# Shaping a nanobody against an anti-sigma factor antagonist

The target, an anti-sigma factor antagonist from Saccharomonospora: MACTKDDLDLLVERPVAGLVVIRVAGEIDILGAPTLRRCIESCVAGASALVLDLSGTTFFGAAGLSVLVRTSALVERRHVRWALVCPTAVLRPLRVTDLDRELPVCTDFAEAVAVAASPALS

The starting binder, a 118-residue nanobody: EVQLVESGGGVVQPGGSLRLSCAASGFGFEFFIMAWYRQAAGIERELIASIDFEGDTNYVDSVKGRFTISRDNSENTMYLQMNSLRAEDTGLYYCARLNRLRRTADYWGQGTLVTVSS

This is the structural model for those sequences.
């Protein structure tokens, strides 16, 4: 399923059972953030793992940070494992706010899949 | 550097009120769960109230209905309004930033003393 609005494209892939990948291209500003949020909420239903691939993100502001924090709360409630692929445009605001310490930040897709697909060891 | 500075503690008679403040700096305050803990003499610190990034609050039963936690994200400040104070509310009150996943404090203030005595 693809979610598109203005300067934001979202591509949803389900490469294996239980894993949802959302690939983001464009800007996550006050206009695009609600579209991303709704896409994530829709995809988390019925998923066991989520990879949010932000590699194509060209702008990422406070509205985007809010989406990531809401997503963290959502996946915790739904017991969905998740990981983020974060380019520099996303990493910088995460570091400034100290949120990079509380979110599952990865720098490449293979790492993110490994983190999200790993079973929780108890 | 993360800093949390409490203020507003003091001495008050039973039934009185106090308002505590916690000034935060060095992080994206609006995105974190913030909390108040208290420590009475001889007892370990206990969580008494928390407020998440959406403004949703939680309280322990002993303070519910008497204490109100709030936040002002534009001022990077959290508050605790304490009404109908009792002698057992006496203690050091700490502001804390909670880790989202563990729900335990990562950072603490120095504490502000509240004494309820007749």
């Amino acid at each position: 399923m693809a979610c598109t609005k203005d300067d934001l494209d979202l591509l949803v892939e389900r490469p294996v059972a239980g894993l949802v990948v959302i690939r983001v291209a464009g800007e996550i500003d006050i206009l695009g953030a609600p579209t991303l949020r709704r896409c994530i909420e829709s995809c988390v239903a019925g998923a066991s793992a989520l990879v949010l691939d932000l590699s194509g993100t060209t702008f990422f502001g406070a509205a985007g940070l809010s989406v990531l924090v809401r997503t963290s709360a959502l996946v915790e409630r739904r017991h969905v494992r998740w990981a983020l692929v974060c380019p520099t445009a996303v990493l910088r605001p995460l570091r400034v706010t100290d949120l990079d310490r509380e979110l599952p930040v990865c720098t490449d897709f293979a790492e993110a899949v490994a983190v999200a697909a790993s079973p929780a060891l108890s | 550097e993360v800093q949390l500075v409490e203020s507003g503690g003091g001495v008050v008679q039973p039934g009185g009120s106090l308002r505590l403040s916690c000034a935060a700096s060095g992080f994206g305050f609006e995105f974190f769960i913030m909390a108040w803990y208290r420590q009475a003499a001889g007892i370990e610190r206990e969580l008494i109230a928390s407020i998440d990034f959406e403004g949703d609050t939680n309280y322990v039963d002993s303070v519910k209905g008497r204490f109100t936690i709030s936040r002002d994200n534009s001022e990077n400040t959290m508050y605790l309004q304490m009404n109908s104070l009792r002698a057992e509310d006496t203690g050091l009150y700490y502001c804390a930033r909670l880790n989202r996943l563990r729900r335990t404090a990562d950072y603490w203030g120095q504490g502000t003393l509240v004494t309820v005595s007749s």

The site is mostly helical. It combines nonpolar target residues (Leu65, Val69, Leu99, Leu103) with acidic ones (Glu76, Asp98, Glu102), basic ones (Arg70, Arg101) and the polar Ser66 and Thr97. Numbering is sequential along each chain and follows no antibody scheme.

Binding has not been measured; every structure and outcome here is a computed prediction. Each trial modifies the best design so far, called the parent.

## 1. N99R and L101I

Both replacements lie in CDR3, where Asn99 grazes target Glu102, and Leu101 grazes target Glu76 and Glu102. The predicted outcome for target engagement is an improvement, and both are carried forward.

Arg99 now rests against target Glu102 in a salt bridge, Ile101 makes no lasting contact, and binder Tyr107 loses its hydrogen bond to target Arg101. The new charge pair plausibly helps, but this trial cannot separate the two replacements.

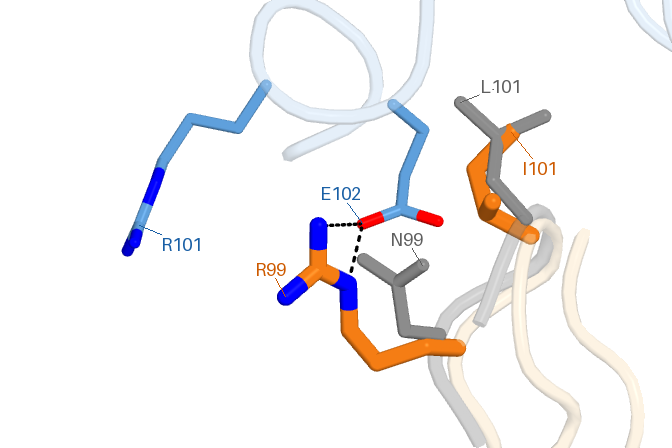
N99R and L101I with target Arg101 and Glu102, showing old side chains in gray, new ones in orange and target residues in blue. Each close-up shows one of several predicted models, with close polar atoms joined by dashes; some don't hold up in repeat predictions, and the text doesn't count them.

## 2. G28A and R97K

Gly28 in CDR1 shares a backbone-to-backbone hydrogen bond with target Thr97, while Arg97 in CDR3 pairs with target Asp98. With these replacements, the binder likely ranks far below the parent. No reliable pose emerges. Added bulk at 28, lysine's shorter reach at 97, or both could be responsible.

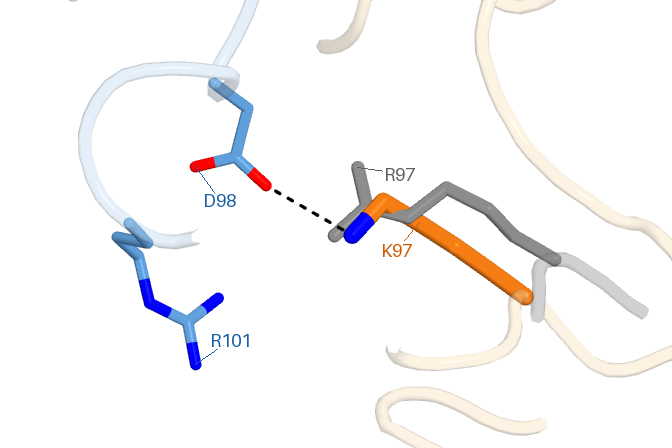
R97K with target Asp98 and Arg101.

## 3. R99D

Binder Arg99 lies against target Glu102 and pairs with its charge. With R99D installed, the design is expected to be an inferior binder. Asp99 puts one carboxylate near another, and binder Tyr107 regaining its bond to target Arg101 does not compensate. Position 99 appears to favor a charge opposite to that of Glu102.

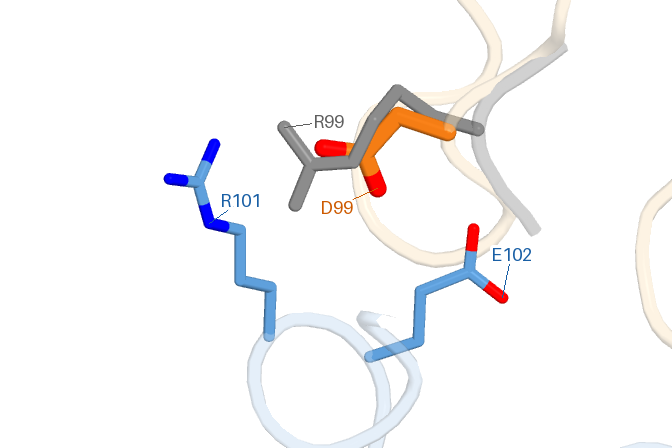
R99D with target Arg101 and Glu102.

## 4. R103K

Arg103 in CDR3 forms a salt bridge with target Glu76. The modelled outcome for engagement is essentially no change, so the parent stays. Lysine keeps the bridge, suggesting that either positive side chain serves.

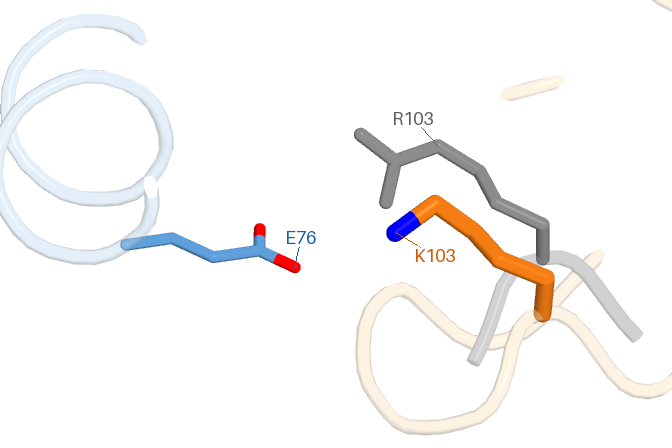
R103K with target Glu76.

## 5. G28T

Binder Gly28 bonds through its backbone to that of target Thr97. With G28T, the binder is predicted to rank far below the parent, and it cannot be placed with confidence. A branched side chain may obstruct the close approach of the backbones, or disfavor a loop shape that glycine allows.

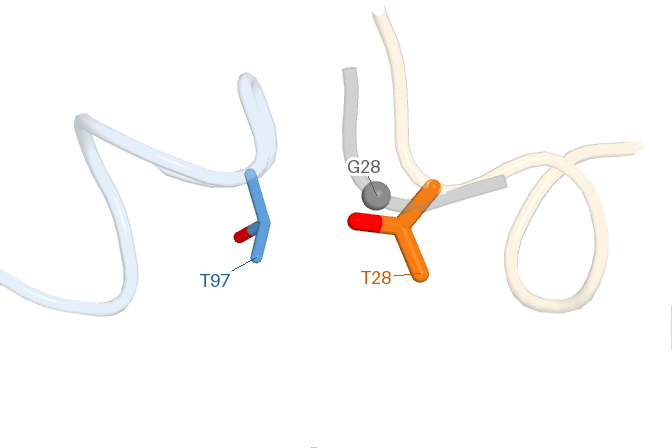
G28T with target Thr97.

## 6. R102Y

Arg102 in CDR3 has no persistent target contact. With R102Y installed, the prediction is a roughly equivalent binder, and the parent is retained. Tyrosine finds no steady partner either, which may explain the tolerance, although binder Arg99 gains a hydrogen bond to the backbone of target Arg101.

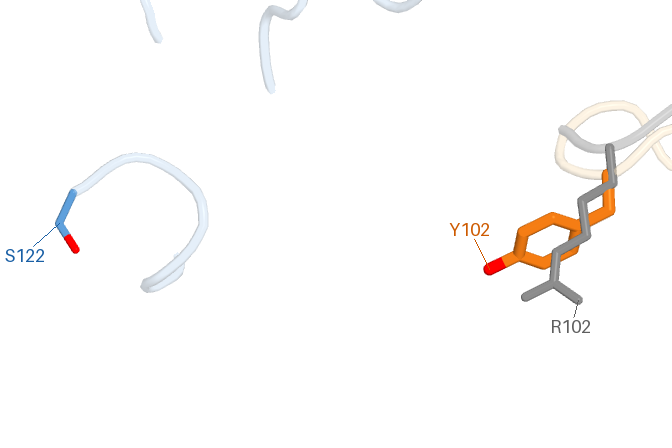
R102Y with target Ser122.

## 7. G28E and R103G

Binder Gly28 bonds to target Thr97, and binder Arg103 pairs with target Glu76. The computed outcome for engagement is a large loss, with no dependable pose. One replacement adds bulk and charge at a backbone contact and the other removes a salt-bridging group, so either could contribute.

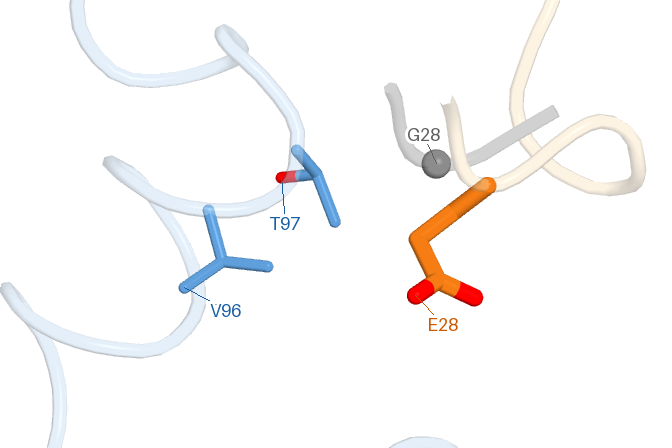
G28E with target Val96 and Thr97.

## 8. R100N

Arg100 in CDR3 donates a hydrogen bond to the backbone of target Val69, leans on target Glu102, and bonds to that glutamate through its own backbone. With R100N, the binder likely ranks below the parent. Asn100 keeps only the backbone bond to Glu102, probably because it is too short to make the other contacts.

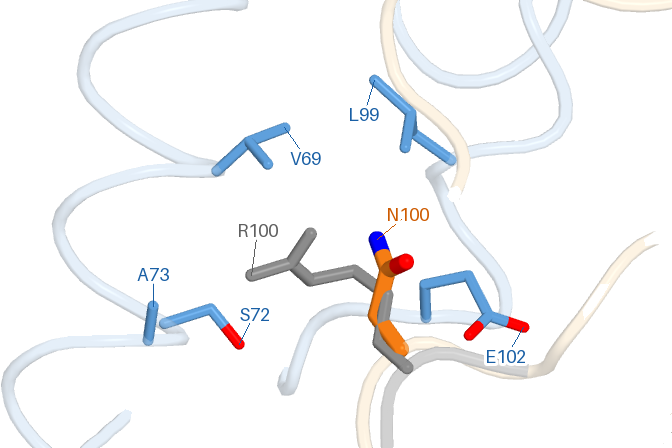
R100N with target Val69, Ser72, Ala73, Leu99 and Glu102.

## 9. F32Y

Phe32 in CDR1 sits against target Asp98, Leu99 and Glu102. With F32Y installed, the design is predicted to bind less well.

Tyrosine keeps that packing and adds hydrogen bonds to the backbones of target Thr97, Asp98 and Leu99, so the contacts alone do not explain the loss. Stripping water from the hydroxyl may cost more than the new bonds return.

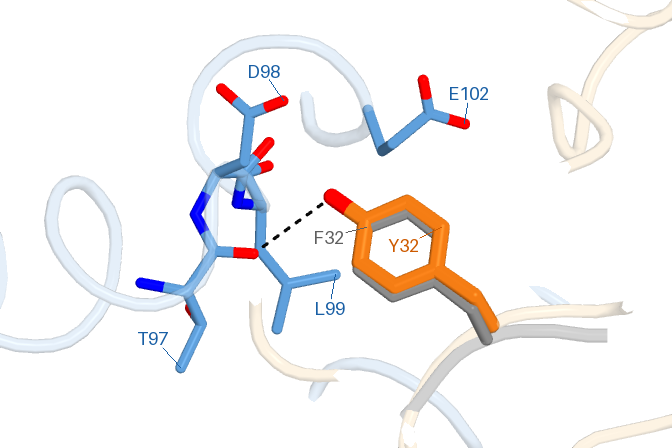
F32Y with target Thr97, Asp98, Leu99 and Glu102.

## 10. I101N

Binder Ile101 makes no lasting contact with the target. The predicted outcome for engagement is a loss. Asn101 makes none either, but the salt bridge from binder Arg103 to target Glu76 disappears. A nonpolar residue at 101 may help hold CDR3 in shape.

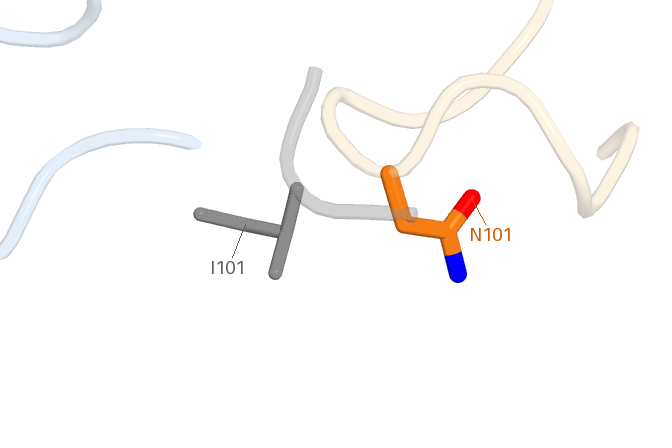
I101N, with no target residue near enough to draw.

## 11. G28S and R97Y

Binder Gly28 meets the backbone of target Thr97, and binder Arg97 bridges to target Asp98. With these replacements, the binder likely ranks far below the parent, and its placement is uncertain. Tyrosine cannot supply the salt bridge, but losing glycine might be enough by itself.

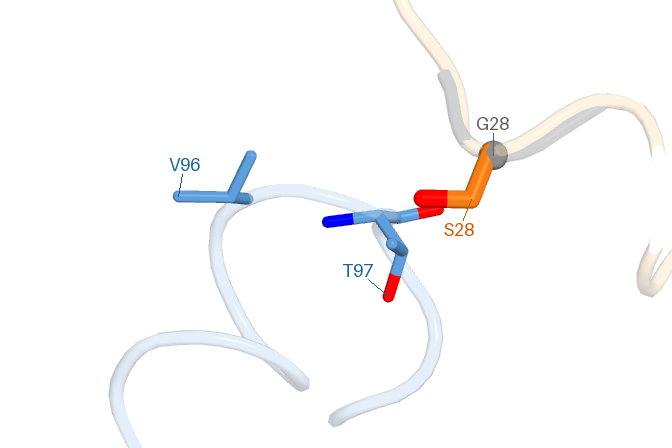
G28S laid onto the parent's pose, with target Val96 and Thr97.

## 12. R102L

Binder Arg102 lacks a steady partner on the target. With R102L installed, binding is expected to be about equivalent, and the parent stands. Leucine also stays unengaged, so its nonpolar surface apparently adds nothing.

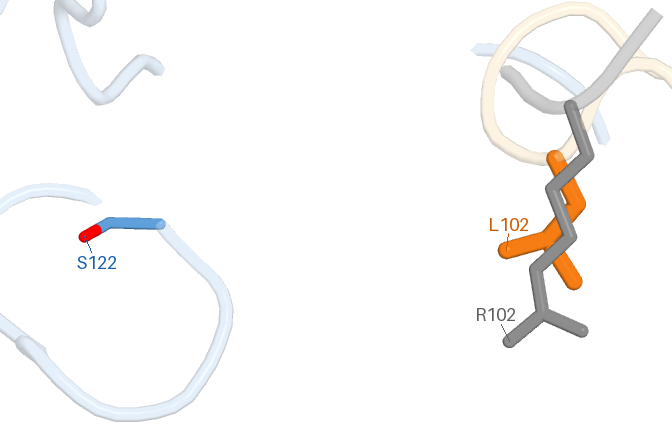
R102L with target Ser122.

## 13. G28E

Binder Gly28, the backbone partner of target Thr97, now becomes glutamate with no accompanying replacement. The modelled outcome for engagement is a large loss, again without a trustworthy pose. G28E alone is thus enough to produce a drop like that in trial 7, leaving the effect of R103G unknown.

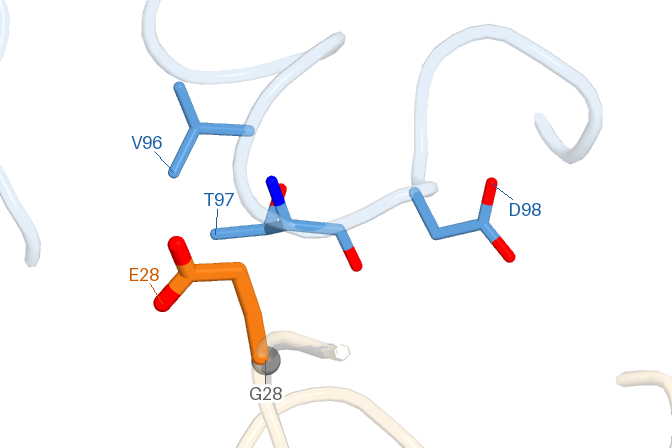
G28E laid onto the parent's pose, with target Val96, Thr97 and Asp98.

## 14. F29L

Phe29 in CDR1 does not touch the target consistently. With F29L, the binder is predicted to rank far below the parent. No reliable pose results, and direct contacts offer no explanation. The ring may support CDR1 from within, positioning binder Gly28, Phe31 and Phe32.

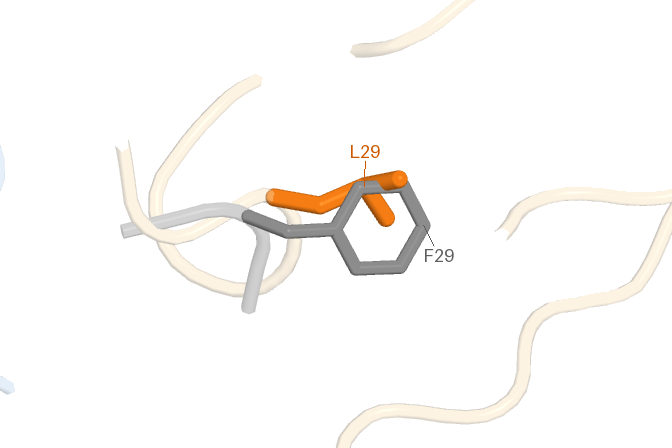
F29L, with no target residue near enough to draw.

## 15. R102N

Binder Arg102 still has no regular target contact. With R102N installed, the design is predicted to be a superior binder and becomes the parent.

Asn102 has no regular contact either, while binder Arg99 gains a hydrogen bond to the backbone of target Arg101. That bond also appears with R102Y, which brings no gain, so it is not a sufficient explanation. Asparagine may instead suit the turn of the loop.

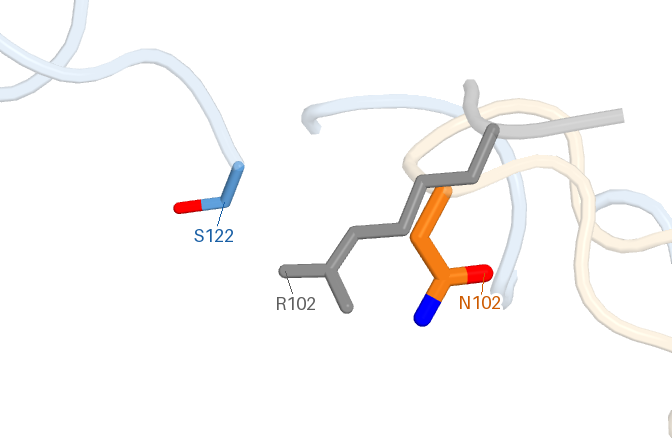
R102N with target Ser122.

## 16. G28E and R99P

Binder Gly28 bonds to target Thr97, while binder Arg99 engages target Glu102 and the backbone of target Arg101. The computed outcome for engagement is a large loss, and the pose is unresolved. Proline removes a charge and restricts the backbone, but G28E is already so damaging that proline's share cannot be judged.

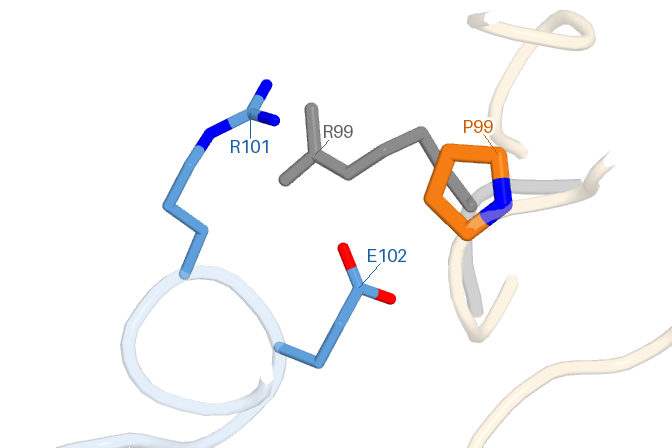
R99P laid onto the parent's pose, with target Arg101 and Glu102.

## 17. R100F

In this parent, binder Arg100 forms a salt bridge with target Glu76 and a backbone hydrogen bond to target Glu102. With R100F, the binder likely ranks above the parent, and the replacement is kept.

Phe100 gives up the bridge, retains the backbone bond, and nestles against target Val69, Leu99, Glu102 and Leu103. Covering this largely nonpolar patch seems worth more than the charge pair. That fits the whole series: short, polar asparagine fares worst, long arginine better, and the aromatic ring best.

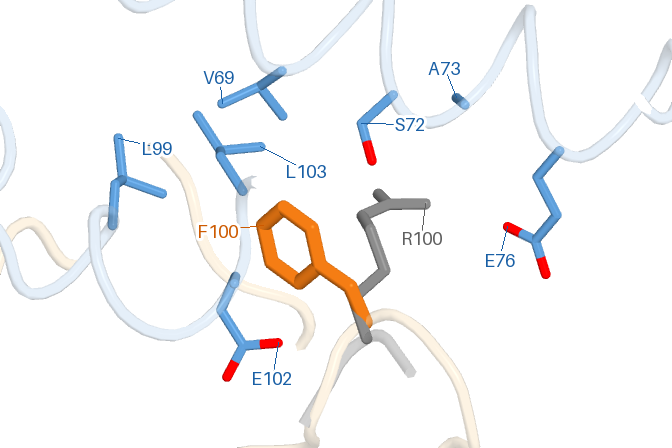
R100F with target Val69, Ser72, Ala73, Glu76, Leu99, Glu102 and Leu103.

## What this target wants from a binder

The best design overall carries N99R, R100F, L101I and R102N, and is predicted to bind far better than the start, with a confidently modelled interface.

Its sequence: EVQLVESGGGVVQPGGSLRLSCAASGFGFEFFIMAWYRQAAGIERELIASIDFEGDTNYVDSVKGRFTISRDNSENTMYLQMNSLRAEDTGLYYCARLRFINRTADYWGQGTLVTVSS

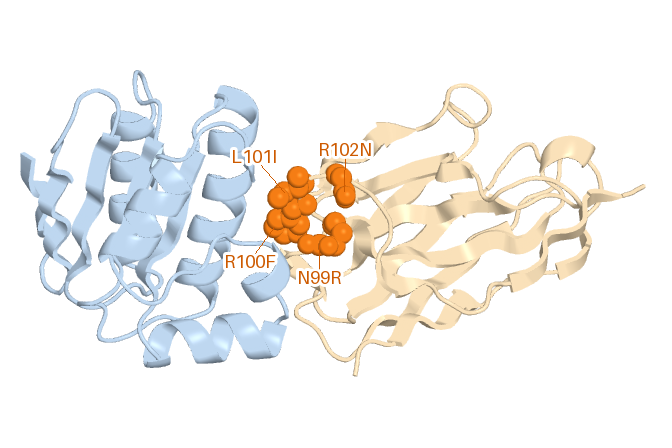
The whole final complex, with the target pale blue, the binder pale orange and side chains that differ from the start as orange spheres.

The predictions favor aromatic rings over the target's nonpolar surface around Val69 and Leu99, supplied by binder Phe31, Phe32, Phe53 and Phe100. Around them they favor complementary charges: binder Arg97, Arg99 and Arg103 (or Lys103) meet target Asp98, Glu102 and Glu76 respectively, and binder Glu54 meets target Arg70. The roles of binder positions 31, 53, 54 and 97 rest on modelled contacts, since no trial isolates them.

The predictions also favor binder residues that probably set loop shape: glycine at 28 for the backbone bond to target Thr97, phenylalanine at 29, a nonpolar side chain at 101, and asparagine at the otherwise tolerant 102. They argue against replacing Gly28, shrinking Phe29 to leucine, adding a hydroxyl at 32, placing an acid at 99, or putting asparagine at 100 or 101.